Student: What is the starting design, and how does it sit on its target?

The target, a winged helix-turn-helix transcriptional regulator from Lentzea tibetensis: MDVIGGKWRTVILAHLKEGTHTYGELRRKMPGISEKMFVQRLNELREAGLVGRTEVPPHVEYALTGEGRSLAPVLQALYDWGLTRMPT

The starting nanobody: QVQLQESGGGLVQPGGSLRLSCIASGRTSDILLIGWFRQVPGKERTFVSGIFWGAGNTYYVNSVKGRFTISRDRAKNTVYLQMNSLKPEDTAVYYCAALNENTWRLYWGQGTQVTVSS

Computed backbone of the complex, before any changes:
């Protein structure tokens, strides 16, 4: 399991569970991630089919897909379990 | 690539039971979770239950807790969903899916129809 990648992906899912975000809104909620890593993690979630991207000019909006909404809590719980059981 | 084959769907009366099976084959080393999703026509697929491939931890959505049980047989690479006390609202196509631990991409079976009707 990619622990660092899983952390950032679960954080993105958690924010989008609260509602639709523009790129800027979501980015501002995650100041600890680099721009390159943020784009990469967001694209991974889109390619996985968990996050959708919609053009709403002049912006782009991101939201969970149906699969994303149902699976996000499961991934969060599982990832949190994995972090508590990893050696330090 | 992992391949999944579901079986066990069918027609059952309200209050009845069915057991779904999902056999995993091919590349199974990168599976994080195998789970069941269901889909009603015109709606998105929604997660029902899953089992962590390594540790065996299970997860259920609230609407099926106490009625559905997920389990696995490691020797057969098979995941089961025992569905008891079935209701008409459980009617759907049930899909087995494997979640890749690195990409979080889902790999899907072809689905099996479950119909709960008198």

Tutor: It lies against a mostly helical surface. Numbering each chain sequentially, the binder's framework residues Phe37 and Phe47 cover target Leu71, while Leu32 in CDR1 and Phe52 in CDR2 meet target Leu78. From CDR3, Trp104 nestles among target Gly6, Arg9, Thr10, Leu45 and Leu75. The structures, and every verdict on binding, come from calculation rather than measurement. Each candidate is compared with the template, the best design up to that point.

Student: What does L99Y do in CDR3?

Tutor: Predicted affinity falls. Leu99 rests against target Leu75, and with tyrosine the binder has no reliable placement. A rigid ring with a polar tip may fit this greasy spot poorly.

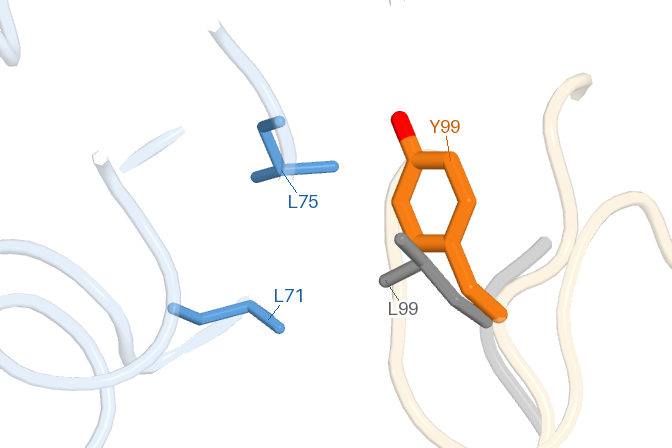
L99Y overlaid on the template's pose near target Leu71 and Leu75, with the old side chain gray, the new one orange and target residues blue. Throughout, dashed lines are the polar contacts of just the one model drawn; the discussion ignores those that don't recur across predictions.

Student: And L33F, in CDR1?

Tutor: It is disfavored by the calculation. Leu33 only grazes target Val74, whereas phenylalanine presses against it, so the added contact does not explain the result.

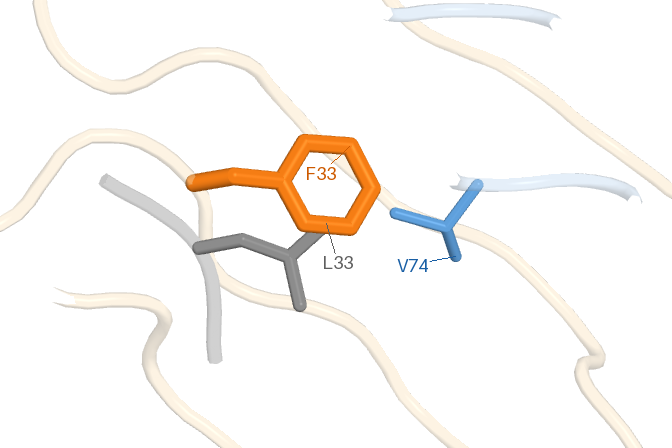
L33F beside target Val74.

Student: What about L33G?

Tutor: That is a large predicted loss, with no dependable pose. Since Leu33 hardly reaches the target, I infer that it supports the binder's own loops, a role that neither flexible glycine nor a bulky ring fills.

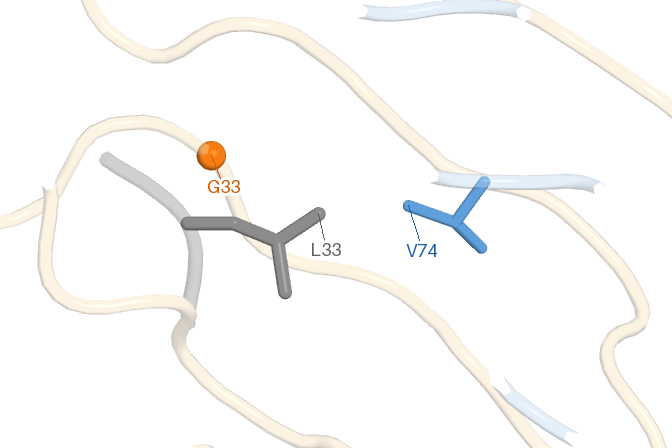
L33G with target Val74.

Student: How does W104E fare?

Tutor: Predicted affinity falls sharply, and the binding arrangement becomes uncertain. Tryptophan spreads its broad ring across a pocket lined by target Leu45 and Leu75. Glutamate would probably leave much of that space empty and put a charge among the leucines.

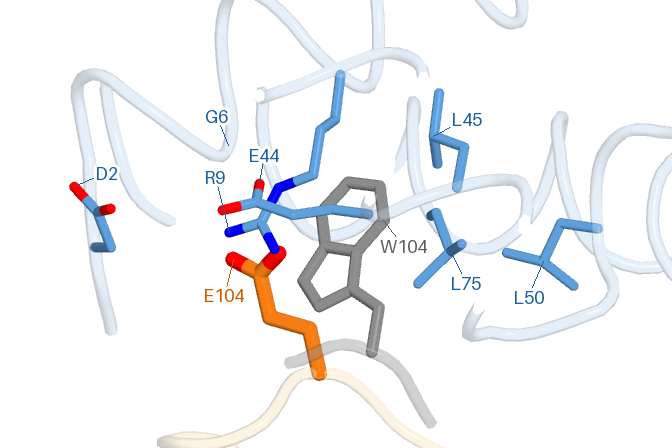
W104E overlaid on the template's pose, with target Gly6, Arg9, Leu45 and Leu75 among the surrounding residues.

Student: What happens with F52G in CDR2?

Tutor: The predicted effect is neutral. Phe52 lies against target Leu78 and Trp81, while glycine keeps no lasting contact. The ring apparently contributes little overall, and the template stays.

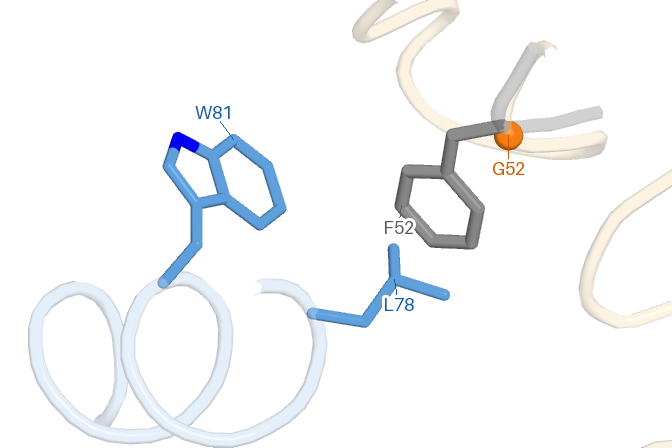
F52G near target Leu78 and Trp81.

Student: And E101V, back in CDR3?

Tutor: Predicted affinity is about unchanged, so it is not kept. Glu101 brushes target Met1, and valine brushes Met1 and Arg9. Binder Trp104 also picks up target Tyr79, without evident benefit.

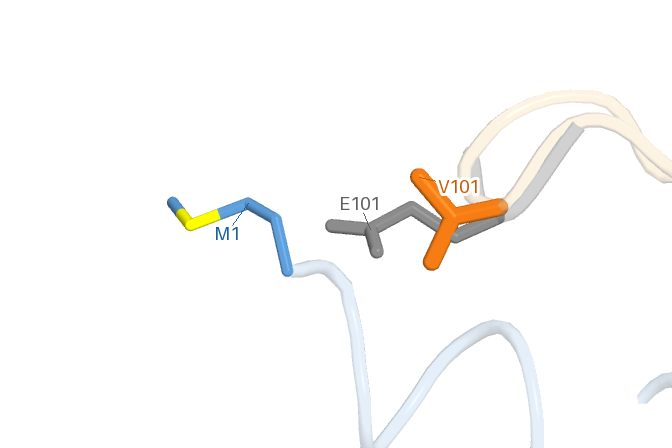
E101V near target Met1.

Student: What does L32F give?

Tutor: A predicted loss. Phenylalanine meets target Met1 and Leu78 just as leucine does. The partners alone offer no explanation, though a flat ring may fit them less comfortably.

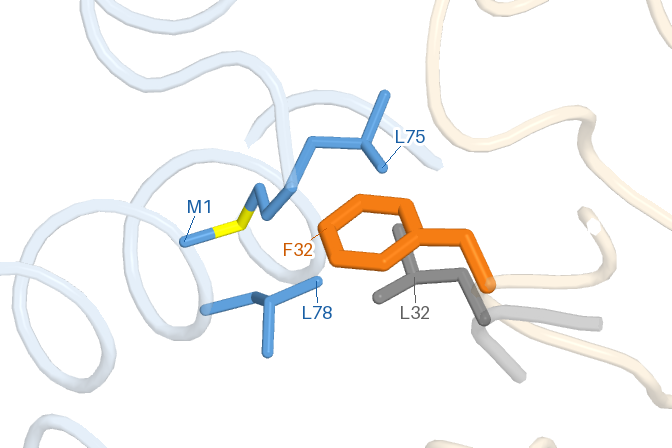
L32F with target Met1, Leu75 and Leu78.

Student: How about L32I?

Tutor: The calculation strongly disfavors it and finds no convincing pose. Isoleucine matches leucine in size but branches next to the backbone. Together with the phenylalanine result, this suggests that the spot by target Met1 and Leu78 is sensitive to shape as well as hydrophobicity.

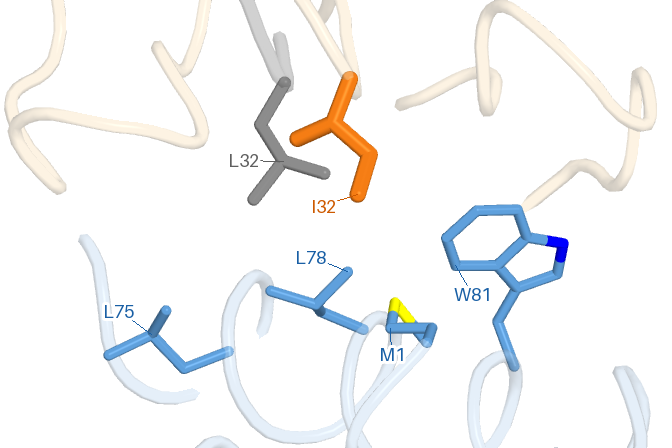
L32I with target Met1, Leu75, Leu78 and Trp81.

Student: What comes of W104Y?

Tutor: The predicted effect is negative. Tyrosine keeps target Arg9 and Leu75 but gives up Gly6, Thr10 and Leu45, and binder Phe37 loses target Leu71. The smaller ring seems unable to fill the pocket.

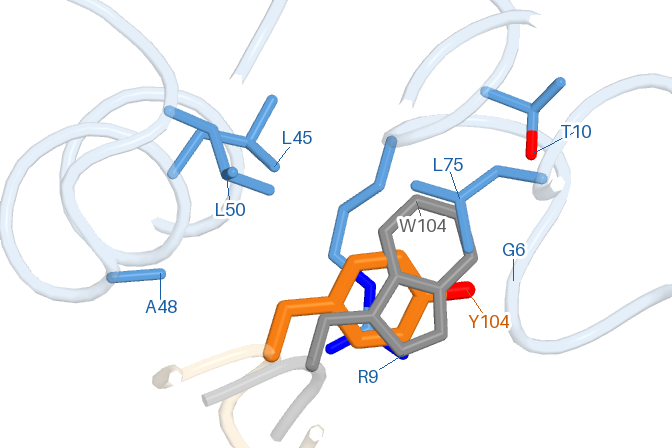
W104Y among target Gly6, Arg9, Thr10, Leu45 and Leu75.

Student: And Y59H, in CDR2?

Tutor: There is no appreciable predicted change. Either ring rests on target Val74, so this contact appears to tolerate a smaller, more polar one. The template keeps tyrosine.

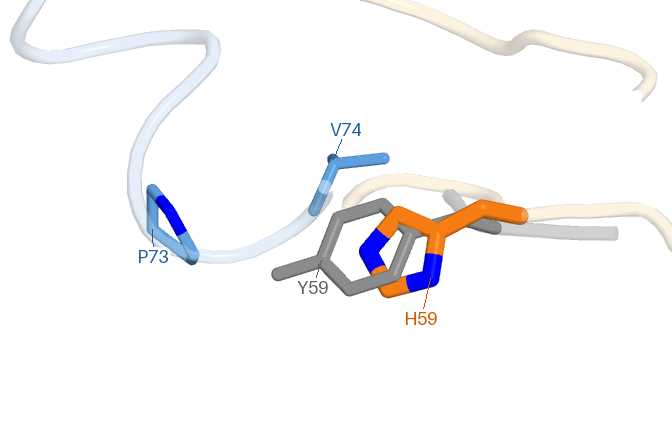
Y59H beside target Pro73 and Val74.

Student: What does F52R do?

Tutor: Predicted affinity rises, and this candidate becomes the template. Arginine meets the same target residues as phenylalanine, Leu78 and Trp81. Its long carbon chain can lie against nonpolar groups while its charged end stays hydrated, which may help, but the contacts do not establish the cause.

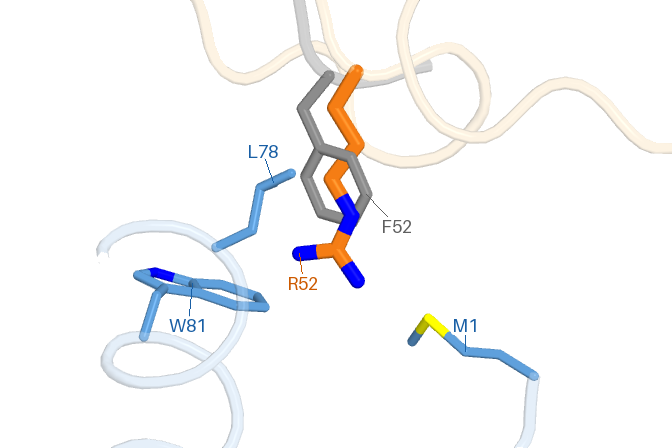
F52R with target Met1, Leu78 and Trp81.

Student: With Arg52 in place, how does T103A fare in CDR3?

Tutor: It brings a predicted loss. Thr103 only skims target Arg9, Glu44 and Ala48, and alanine makes no persistent contact. Binder Asn102 also loses its backbone hydrogen bond to target Arg9, and binder Leu32 and Trp104 lose target Leu78 and Gly6, respectively. Some new contacts appear, but threonine may be needed to hold the loop's shape.

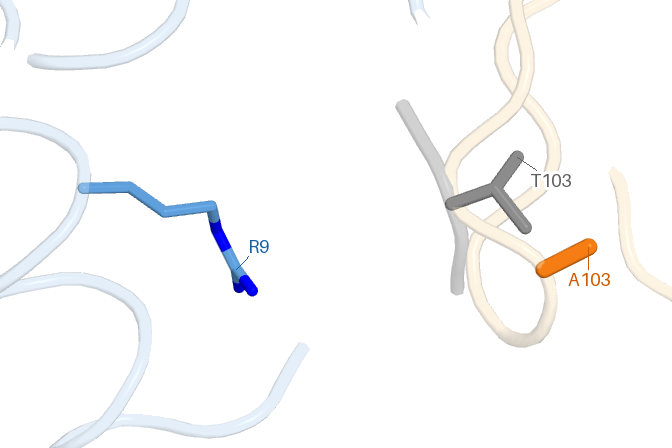
T103A near target Arg9.

Student: What about W104Y on this template?

Tutor: Predicted affinity drops steeply. Here Trp104 also reaches target Leu50 and Tyr79, and tyrosine leaves the binder without a trustworthy pose. This supports the idea that the pocket needs the full double ring.

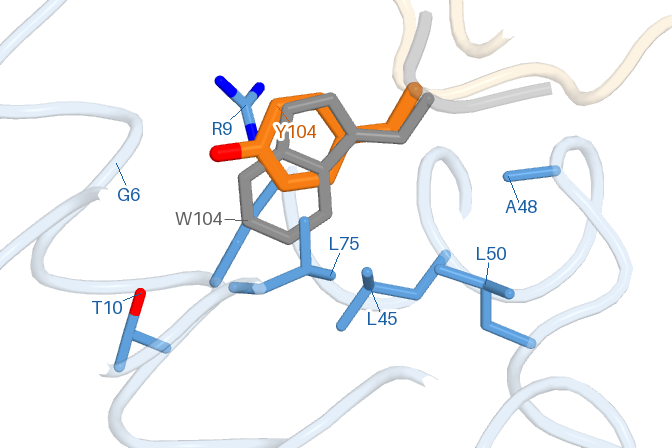
W104Y with target Arg9, Thr10, Leu45, Leu50 and Leu75.

Student: And T103Q?

Tutor: The calculation disfavors it. Glutamine lacks even threonine's light contacts. The bond from binder Asn102 to target Arg9 disappears again, and Trp104 loses target Gly6 and Thr10, despite new framework contacts with target Glu67 and Ser70. A smaller and a longer replacement thus disturb the same neighbors, which points to a shaping role for threonine.

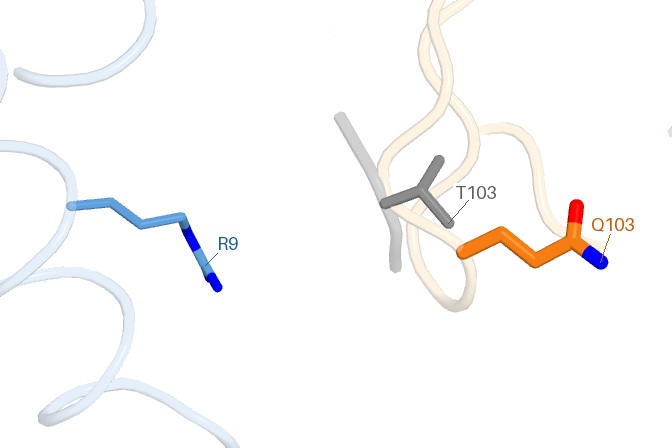
T103Q near target Arg9.

Student: What is the outcome of L99M?

Tutor: A predicted gain, and it joins Arg52 in the template. Methionine keeps leucine's contact with target Leu75, although binder Tyr59 loses one with target Leu78. A flexible, unbranched chain may settle here more easily than leucine or the stiff tyrosine ring.

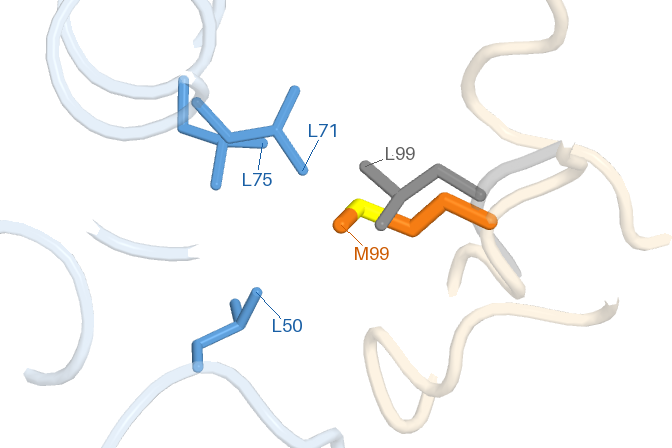
L99M with target Leu50, Leu71 and Leu75.

Student: What about E101R?

Tutor: It is favored by the calculation and is carried forward. Glu101 has no stable contact in this template, and arginine merely grazes target Met1, so direct contacts explain little. Since valine was neutral earlier, adding positive charge may matter more than removing the negative one.

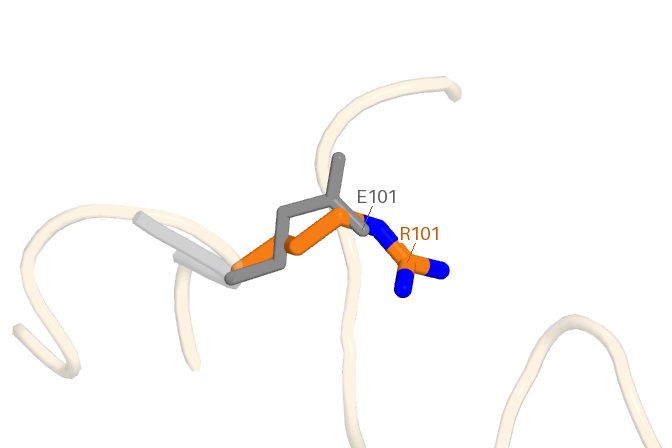
E101R, with no target residue close enough to be drawn.

Student: How does A55M do in CDR2?

Tutor: Predicted affinity holds about level, so alanine stays. Ala55 has no regular partner in this template, while methionine reaches target Trp81 and Met86. Covering that extra surface seems to offer no net advantage.

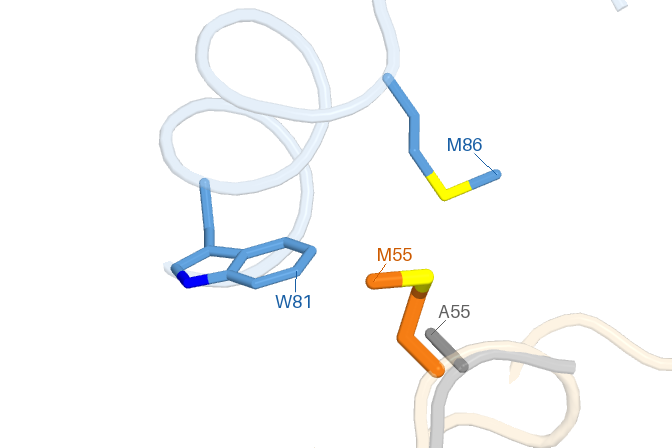
A55M beside target Trp81 and Met86.

Student: And R52F?

Tutor: The predicted effect is negative, so arginine stays. Phenylalanine keeps target Leu78 and adds Val74, but binder Trp104 loses a hydrogen bond to target Tyr79. Position 52 may influence how the whole binder is seated.

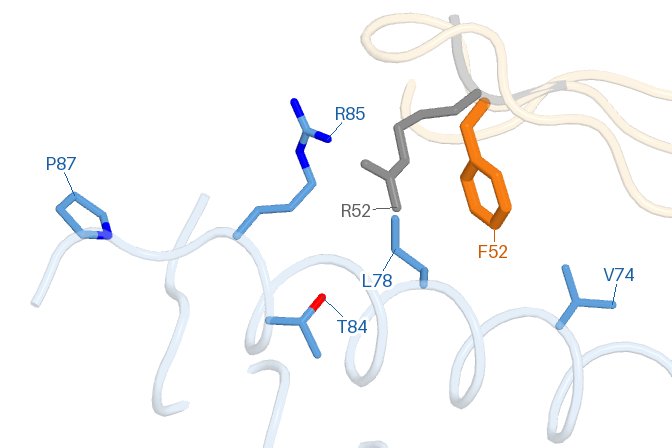
R52F with target Val74, Leu78, Thr84, Arg85 and Pro87.

Student: Which design is best overall?

Tutor: The one carrying F52R/L99M/E101R. Its predicted affinity is far above that of the start, and its interface is modelled with confidence.

Its sequence: QVQLQESGGGLVQPGGSLRLSCIASGRTSDILLIGWFRQVPGKERTFVSGIRWGAGNTYYVNSVKGRFTISRDRAKNTVYLQMNSLKPEDTAVYYCAAMNRNTWRLYWGQGTQVTVSS

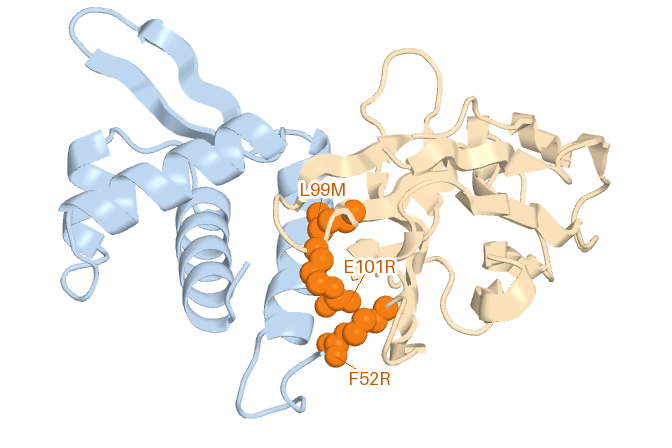
The whole final complex, with the target pale blue, the binder pale orange and side chains that differ from the start as orange spheres.

Student: So what does this target want from a binder?

Tutor: The predictions favor closely fitted nonpolar side chains on its helices. Chief among them is binder Trp104, which sits among target Arg9, Thr10, Leu45, Leu50 and Leu75 and hydrogen-bonds to Tyr79. They also favor leucine at 32 against target Leu78, flexible methionine at 99 against target Leu75, and arginine at 52 and 101. Binder Leu33 and Thr103 are preferred too, probably as loop supports, while tyrosine or histidine serves at 59.

Other modelled contacts remain untested by mutation. Binder Phe37, Phe47 and Leu106 cover target Leu71, binder Asn102 hydrogen-bonds to target Arg9, and binder Glu44 and Arg45 form salt bridges with target Arg69 and Glu67, respectively.

The calculations argue against a smaller or acidic residue at 104, rings at 32, 33 or 99, isoleucine at 32, glycine at 33, and alanine or glutamine at 103. Extra contact alone, as at 33 and 55, brings no predicted gain.